# Side-chain swaps in a nanobody against a peptidyl-prolyl cis-trans isomerase

Target isomerase: MTLTPDGLYYHDLALGTGEEAQLNDRVTIHYNGWHPDGTLFDSSVALEEPIQFVLGVREVILGWEVGIRGMKVGGRRILVIPPKLGYGSRGLPGVVPRNATLVFEVRLLDVRDQVLQSYRR

Starting nanobody: QVQLVESGGGVVQPGRSLRLSCAASGSVSSIRYMGWYRQAPGKQRELVASINVGSTITNYADSVKGRFTISRDNSKNTMYLQMNSLKPEDTAVYYCYAINKSPIANLDESDYLYWGQGTQVTVSS

Folding the sequences together gives this model.
């Protein structure tokens, strides 16, 4: 596992060969989310419906912004997100306990430059 | 704006069953999680069960595993809690809740948590 300066641990299960996810890019992701005990609490894969968001604009928890930046399309990465990069002492009722560490597997499916995508819309 | 209305509470003998319902209205397409908390006299409110609306992943408190089942009817925007083999320890006010944010979403600056008014369940001989 690699430790970032922000306190995130990550491990690449597969390195991507496509576009690199950078700040302000719109990314398309499949993910699974687990508690440290292996309990699945969320999954876009189970829905067969990937999610999209823009990196760096606070749409997602900070651990995702730190952990996905620099991935390349086709990559698969494990993120171990400490509470301060997730939901902290607040948690998310019935889903994420207070002061919880979260484990995600993320798969980067697509990256679009937000400026270019805005023009093409 | 989500409104939640519980129903199905009552007084039953130990070993019997009840089915709670939680009907959601308003901005229901935005709901990502629903579930049940309960509060017994003199105790803190505790999670009973939750369901991820999209993936249908469920979670249960250890005290109810194997006896309670949470489910949802997407066509009616209604969540259910089937409570089997009820015990006196299950006596509480049961509250439905809903969350309109994904568990990966940044929760800053918006209301995301909604509660029903509660329904009483009493298990007594």

The site includes the target's Y31, its L40–L47 stretch, a loop around R58–V60, and the segment from Y87 to V95. Initially, the binder's CDR2 lies along target L40–L47, its framework meets target P93 and G94, and its CDR3 reaches among the target's aromatic residues. Numbering runs sequentially along each chain, not by an antibody scheme.

All structures and binding outcomes here are computed estimates, and none has been measured. Each mutant is made from, and compared with, the best design so far, called the incumbent.

## 1. Y97→E and N106→S

With Y97→E and N106→S installed in CDR3, the binder is predicted to be inferior. Y97 originally packs against target P93, while N106 touches target R58 and V60 and hydrogen-bonds to the R58–E59 backbone. The mutant has no reliable docked model, and the two swaps cannot be judged separately here.

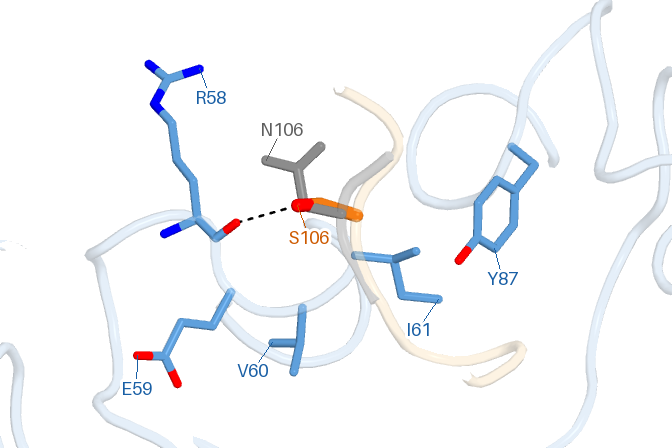
N106→S near target R58, E59 and V60, with the old side chain gray, the new one orange and target residues blue. Dashes in these pictures mark polar contacts in a single prediction; a bond that most other predictions lack is treated as absent in the text.

## 2. D108→P

After D108→P, the binder shows predicted affinity about level with the incumbent's. Proline gives up this CDR3 position's salt bridge to target R58 and makes no lasting contact. A new bridge between binder R32 and target D42 may compensate. The incumbent stays.

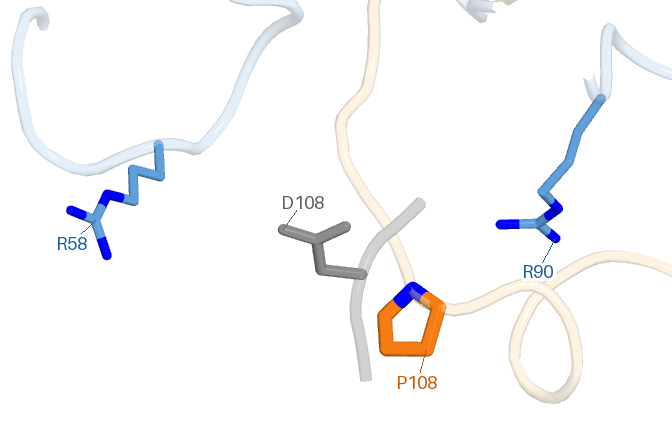
D108→P with target R58 and R90.

## 3. N52→L

With N52→L, the modelled association improves. This CDR2 position trades a hydrogen bond to target D42 for packing against target L47. Pairing two leucines plausibly buries nonpolar surface, which may be worth more than a hydrogen bond that competes with water. The mutant becomes the incumbent.

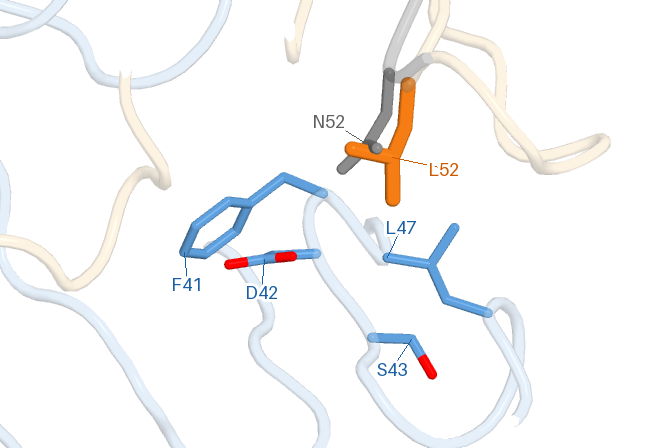
N52→L beside target D42 and L47.

## 4. P103→Y

P103→Y is predicted to be favorable. In CDR3, proline lies against target D42, L92 and V95. Tyrosine instead packs on target I51 and W64 and forms a backbone hydrogen bond with target I61, displacing binder I104 from I51 and I61. The large ring probably suits this hydrophobic pocket. The swap is carried forward.

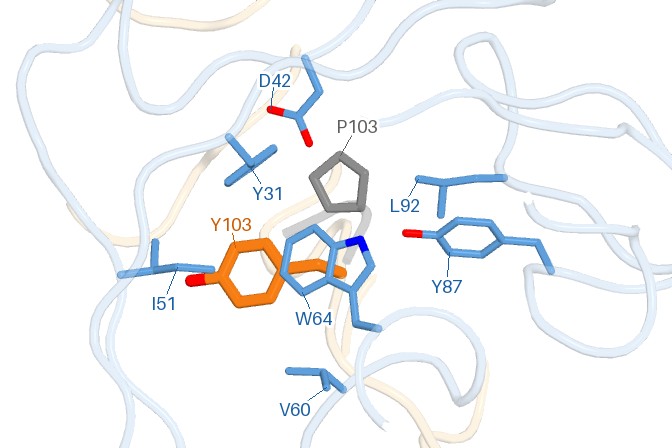
P103→Y among target I51, W64, Y87 and L92.

## 5. I104→P

For I104→P, predicted binding is lower. Isoleucine now only grazes target E59 and V60, whereas proline reaches target I61, W64 and F104. Meanwhile, binder Y97 loses its hydrogen bond to target P93, and binder I99 its packing there. The rigid residue seems to reposition CDR3 at a net cost.

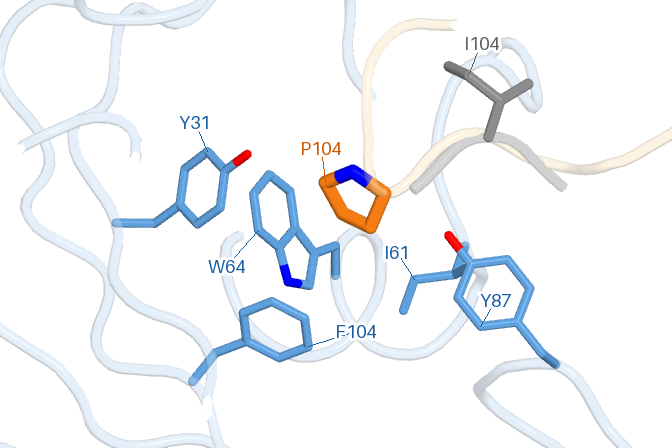
I104→P near target I61, W64 and F104, with the old binder laid onto the new pose.

## 6. V28→I

V28→I leaves computed binding about where it was. Neither side chain at this CDR1 position keeps contact with the target, so the extra carbon has little to act on. The incumbent stays.

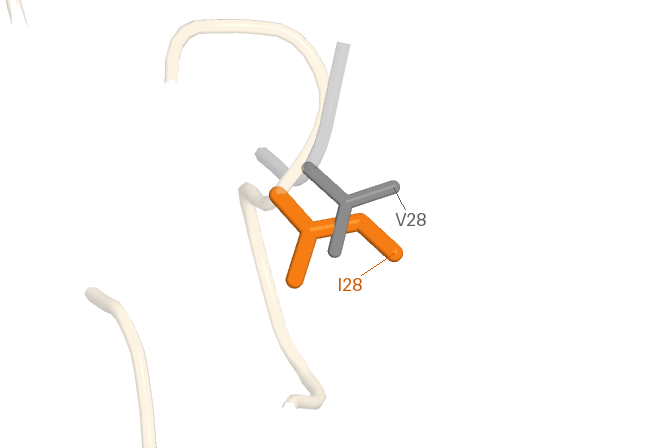
V28→I, with no target residue close enough to be drawn.

## 7. S50→R and Y103→H

With S50→R and Y103→H installed, the model predicts an inferior binder. In CDR2, arginine preserves serine's hydrogen bond to the target's G94 backbone and adds packing on target V95. Histidine retains target W64 and I61 but loses I51, and binder I57 leaves target F41. Poorer pocket filling is plausible, although either swap could be responsible.

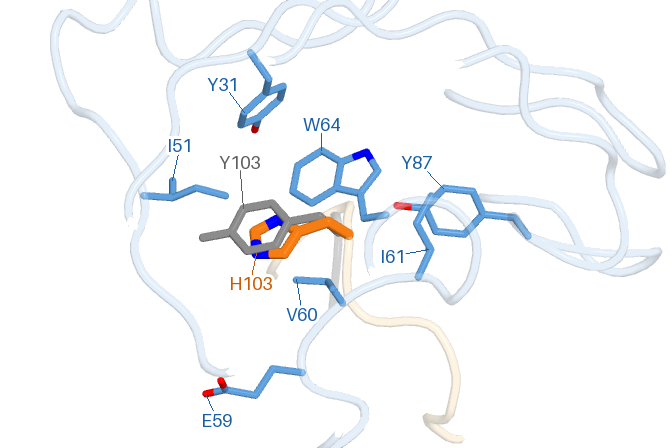
Y103→H among target I51, I61, W64 and Y87.

## 8. L52→N

After L52→N, the binder shows a large predicted loss of affinity. Leucine packs on target D42 and L47, but the restored asparagine holds neither. Framework Y37 also loses its hold on target G94. This reversal reinforces the case for a nonpolar side chain at 52.

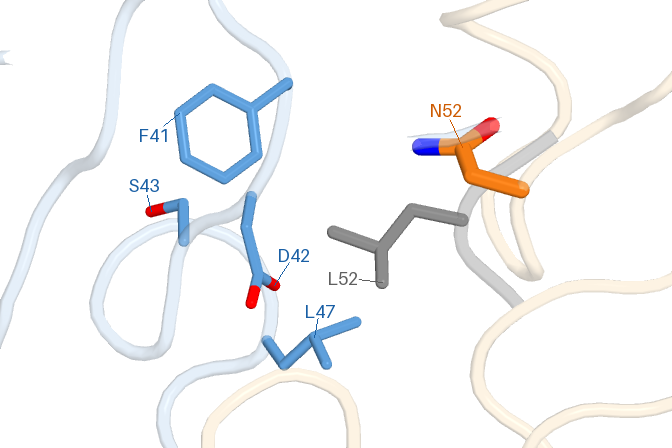
L52→N beside target D42 and L47.

## 9. R32→K and N100→R

With R32→K and N100→R, association improves in the model. Lysine in CDR1 keeps arginine's hydrogen bond to target Y31 and salt bridge to target D42. Position 100 in CDR3 makes no persistent contact before or after. Nearby CDR3 contacts shift, but they do not clearly explain the gain or assign it to one swap. Both enter the incumbent.

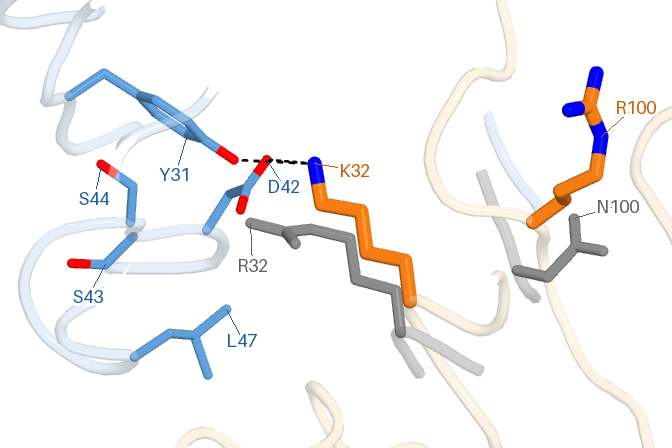
R32→K and N100→R, with target Y31 and D42.

## 10. I99→Q

I99→Q is predicted to be strongly unfavorable. Isoleucine in CDR3 packs on target L92 and P93. Glutamine keeps L92 but replaces the P93 packing with a hydrogen bond to its backbone, while binder N59, Y97 and L107 lose hydrogen bonds to the same loop. A polar amide appears to be a poor match for this nonpolar patch.

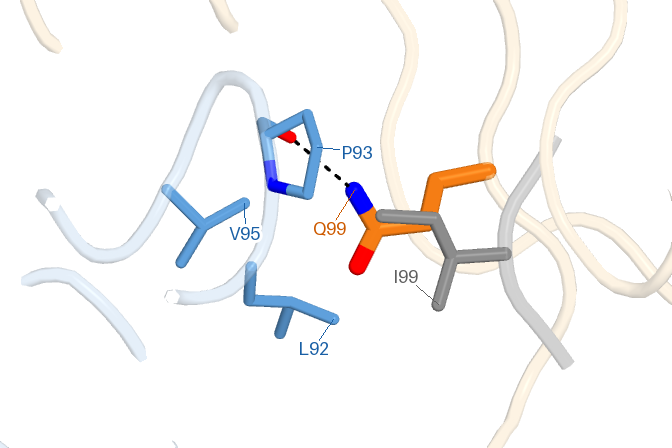
I99→Q against target L92, P93 and V95.

## 11. I57→P

For I57→P, computed binding is much lower. Isoleucine in CDR2 covers target L40 and F41, but proline reaches only L40, and binder L52 parts from target L47. Proline's short ring and constrained backbone probably disturb both hydrophobic contacts.

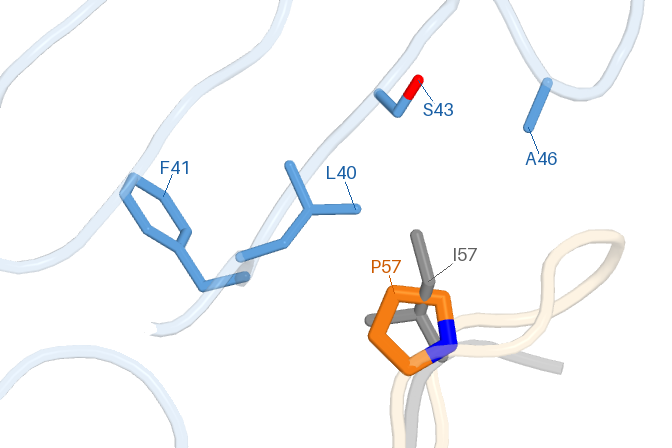
I57→P beside target L40 and F41.

## 12. Y97→E

With Y97→E alone, predicted binding goes down sharply. Tyrosine packs on target P93 and hydrogen-bonds to its backbone, whereas glutamate scarcely reaches it. Binder I99 loses P93 too. Aromatic rings stack well on proline, which a carboxylate cannot do, so this swap may also account for mutant 1.

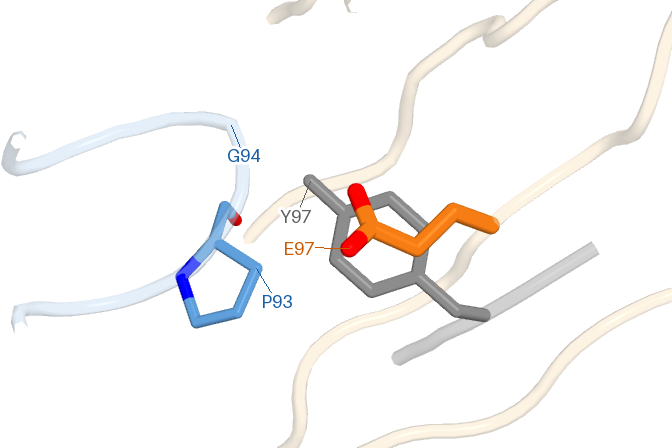
Y97→E near target P93 and G94.

## 13. I57→S

With I57→S installed, the binder is predicted to be far inferior. No trustworthy bound arrangement emerges, so the new contacts are unknown. Serine is presumably too small and polar to replace isoleucine against target L40 and F41.

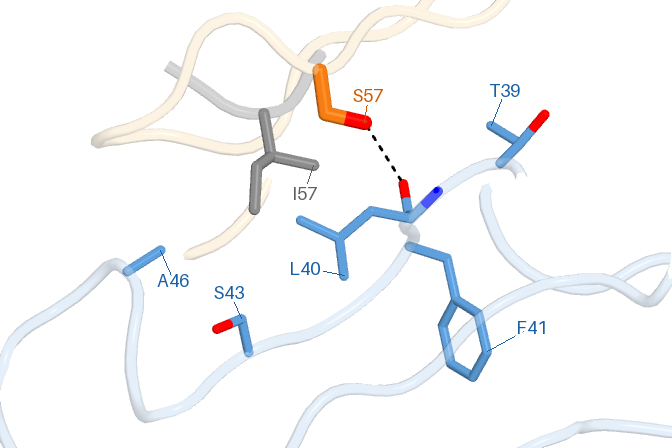
I57→S near target L40 and F41.

## 14. Y97→K

After Y97→K, expected affinity falls far below the incumbent's, and the model cannot place the binder with confidence. Since both charges fare badly here, the likely cause is the loss of tyrosine's packing and hydrogen bond at target P93, whatever the sign of the charge.

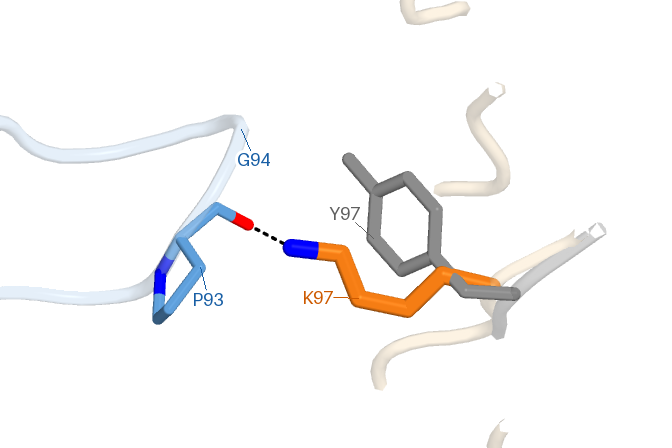
Y97→K near target P93 and G94.

## 15. I57→L

With I57→L, the modelled association deteriorates, though less than with proline or serine. Leucine still packs on target L40 and F41, but binder L52 loses target D42 and binder N59 loses its hydrogen bond to target G94. Isoleucine's branching may help position its CDR2 neighbors.

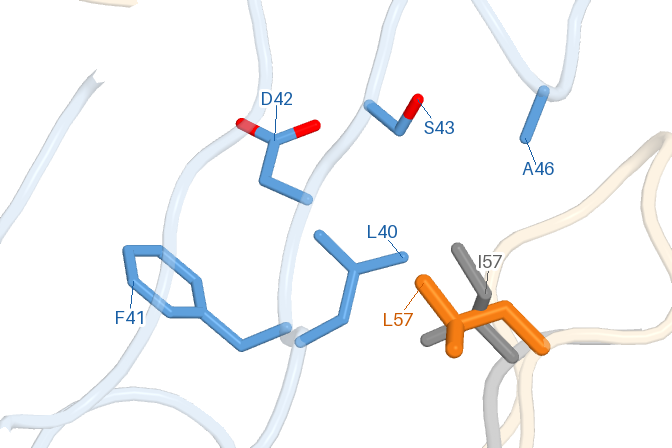
I57→L beside target L40, F41 and D42.

## 16. L113→F

L113→F is computed to be unfavorable. Both side chains at this CDR3 position pack on target P93. With phenylalanine, however, binder Y97 moves its hydrogen bond from target P93 to G94, and binder I99 loses P93. The larger ring may crowd residues that share this proline.

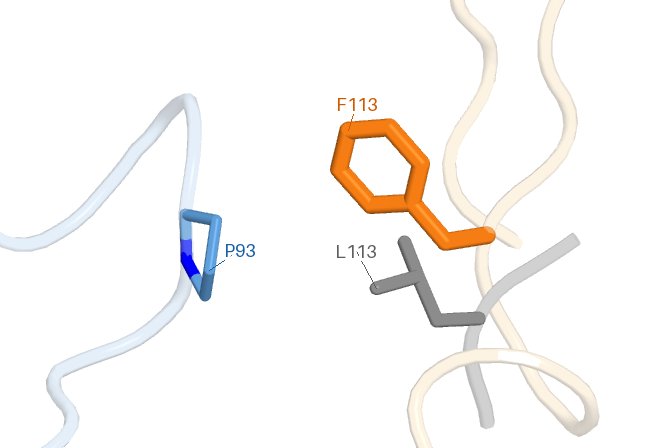
L113→F against target P93.

## 17. S102→Y

For S102→Y, predicted binding is roughly steady. Serine has no stable contact, while tyrosine packs on target Y87 and L92. Binder A105 loses target Y87 and binder I104 loses target E59, so CDR3 seems only to exchange contacts. The incumbent stays.

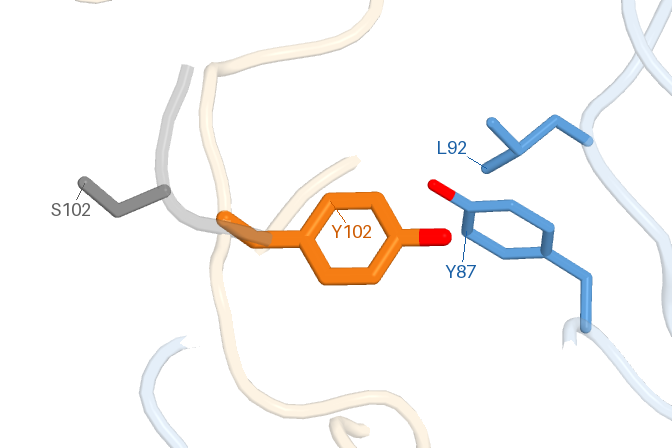
S102→Y against target Y87 and L92.

## 18. K32→R

With K32→R, binding drops steeply in the prediction. Both residues hydrogen-bond to target Y31 and form a salt bridge with target D42, so these contacts do not explain the difference. Because binder R100 remains, the reversal shows that lysine matters in this background, while R100's own contribution stays unknown.

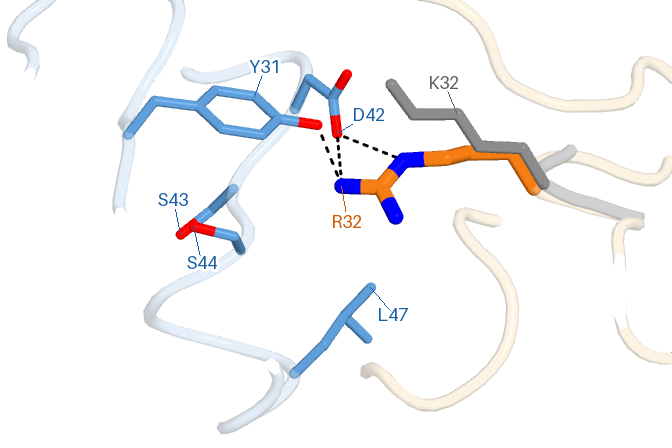
K32→R beside target Y31 and D42.

## What the target wants

The best design is mutant 9, which carries R32→K, N52→L, N100→R and P103→Y.

Its sequence: QVQLVESGGGVVQPGRSLRLSCAASGSVSSIKYMGWYRQAPGKQRELVASILVGSTITNYADSVKGRFTISRDNSKNTMYLQMNSLKPEDTAVYYCYAIRKSYIANLDESDYLYWGQGTQVTVSS

It is predicted to bind far better than the starting nanobody, with moderate confidence in the modelled interface.

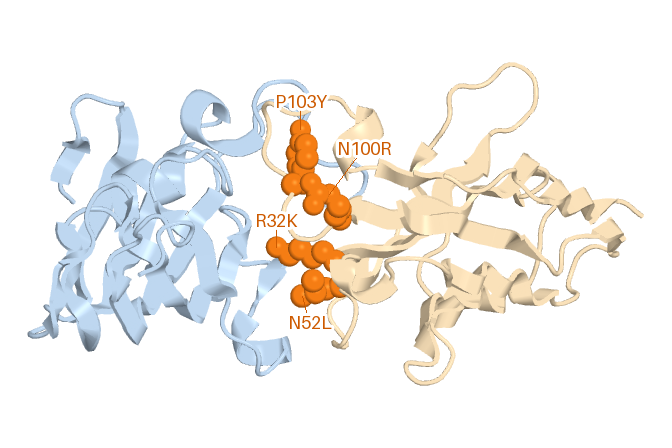
The whole final complex, with the target pale blue, the binder pale orange and side chains that differ from the start as orange spheres.

The predictions favor nonpolar packing on two patches. At target L40, F41 and L47, the binder does best with isoleucine at 57 and leucine at 52. At target L92 and P93, it does best with tyrosine at 97, isoleucine at 99 and leucine at 113, while binder Y37, S50 and N59 hydrogen-bond to the neighboring G94 backbone.

Lysine is preferred to arginine at binder position 32, facing target Y31 and D42. Tyrosine is favored over proline at 103, although its pocket contacts do not persist in the final model, leaving the reason uncertain. Binder positions 28, 102 and 108 tolerate the swaps tried.

The predictions argue against charge at binder position 97, the polar replacements tried at 52, 57 and 99, proline at 57 or 104, and extra bulk at 113. Even among similar side chains shape appears to count, and a new contact may be no gain if it dislodges its neighbors.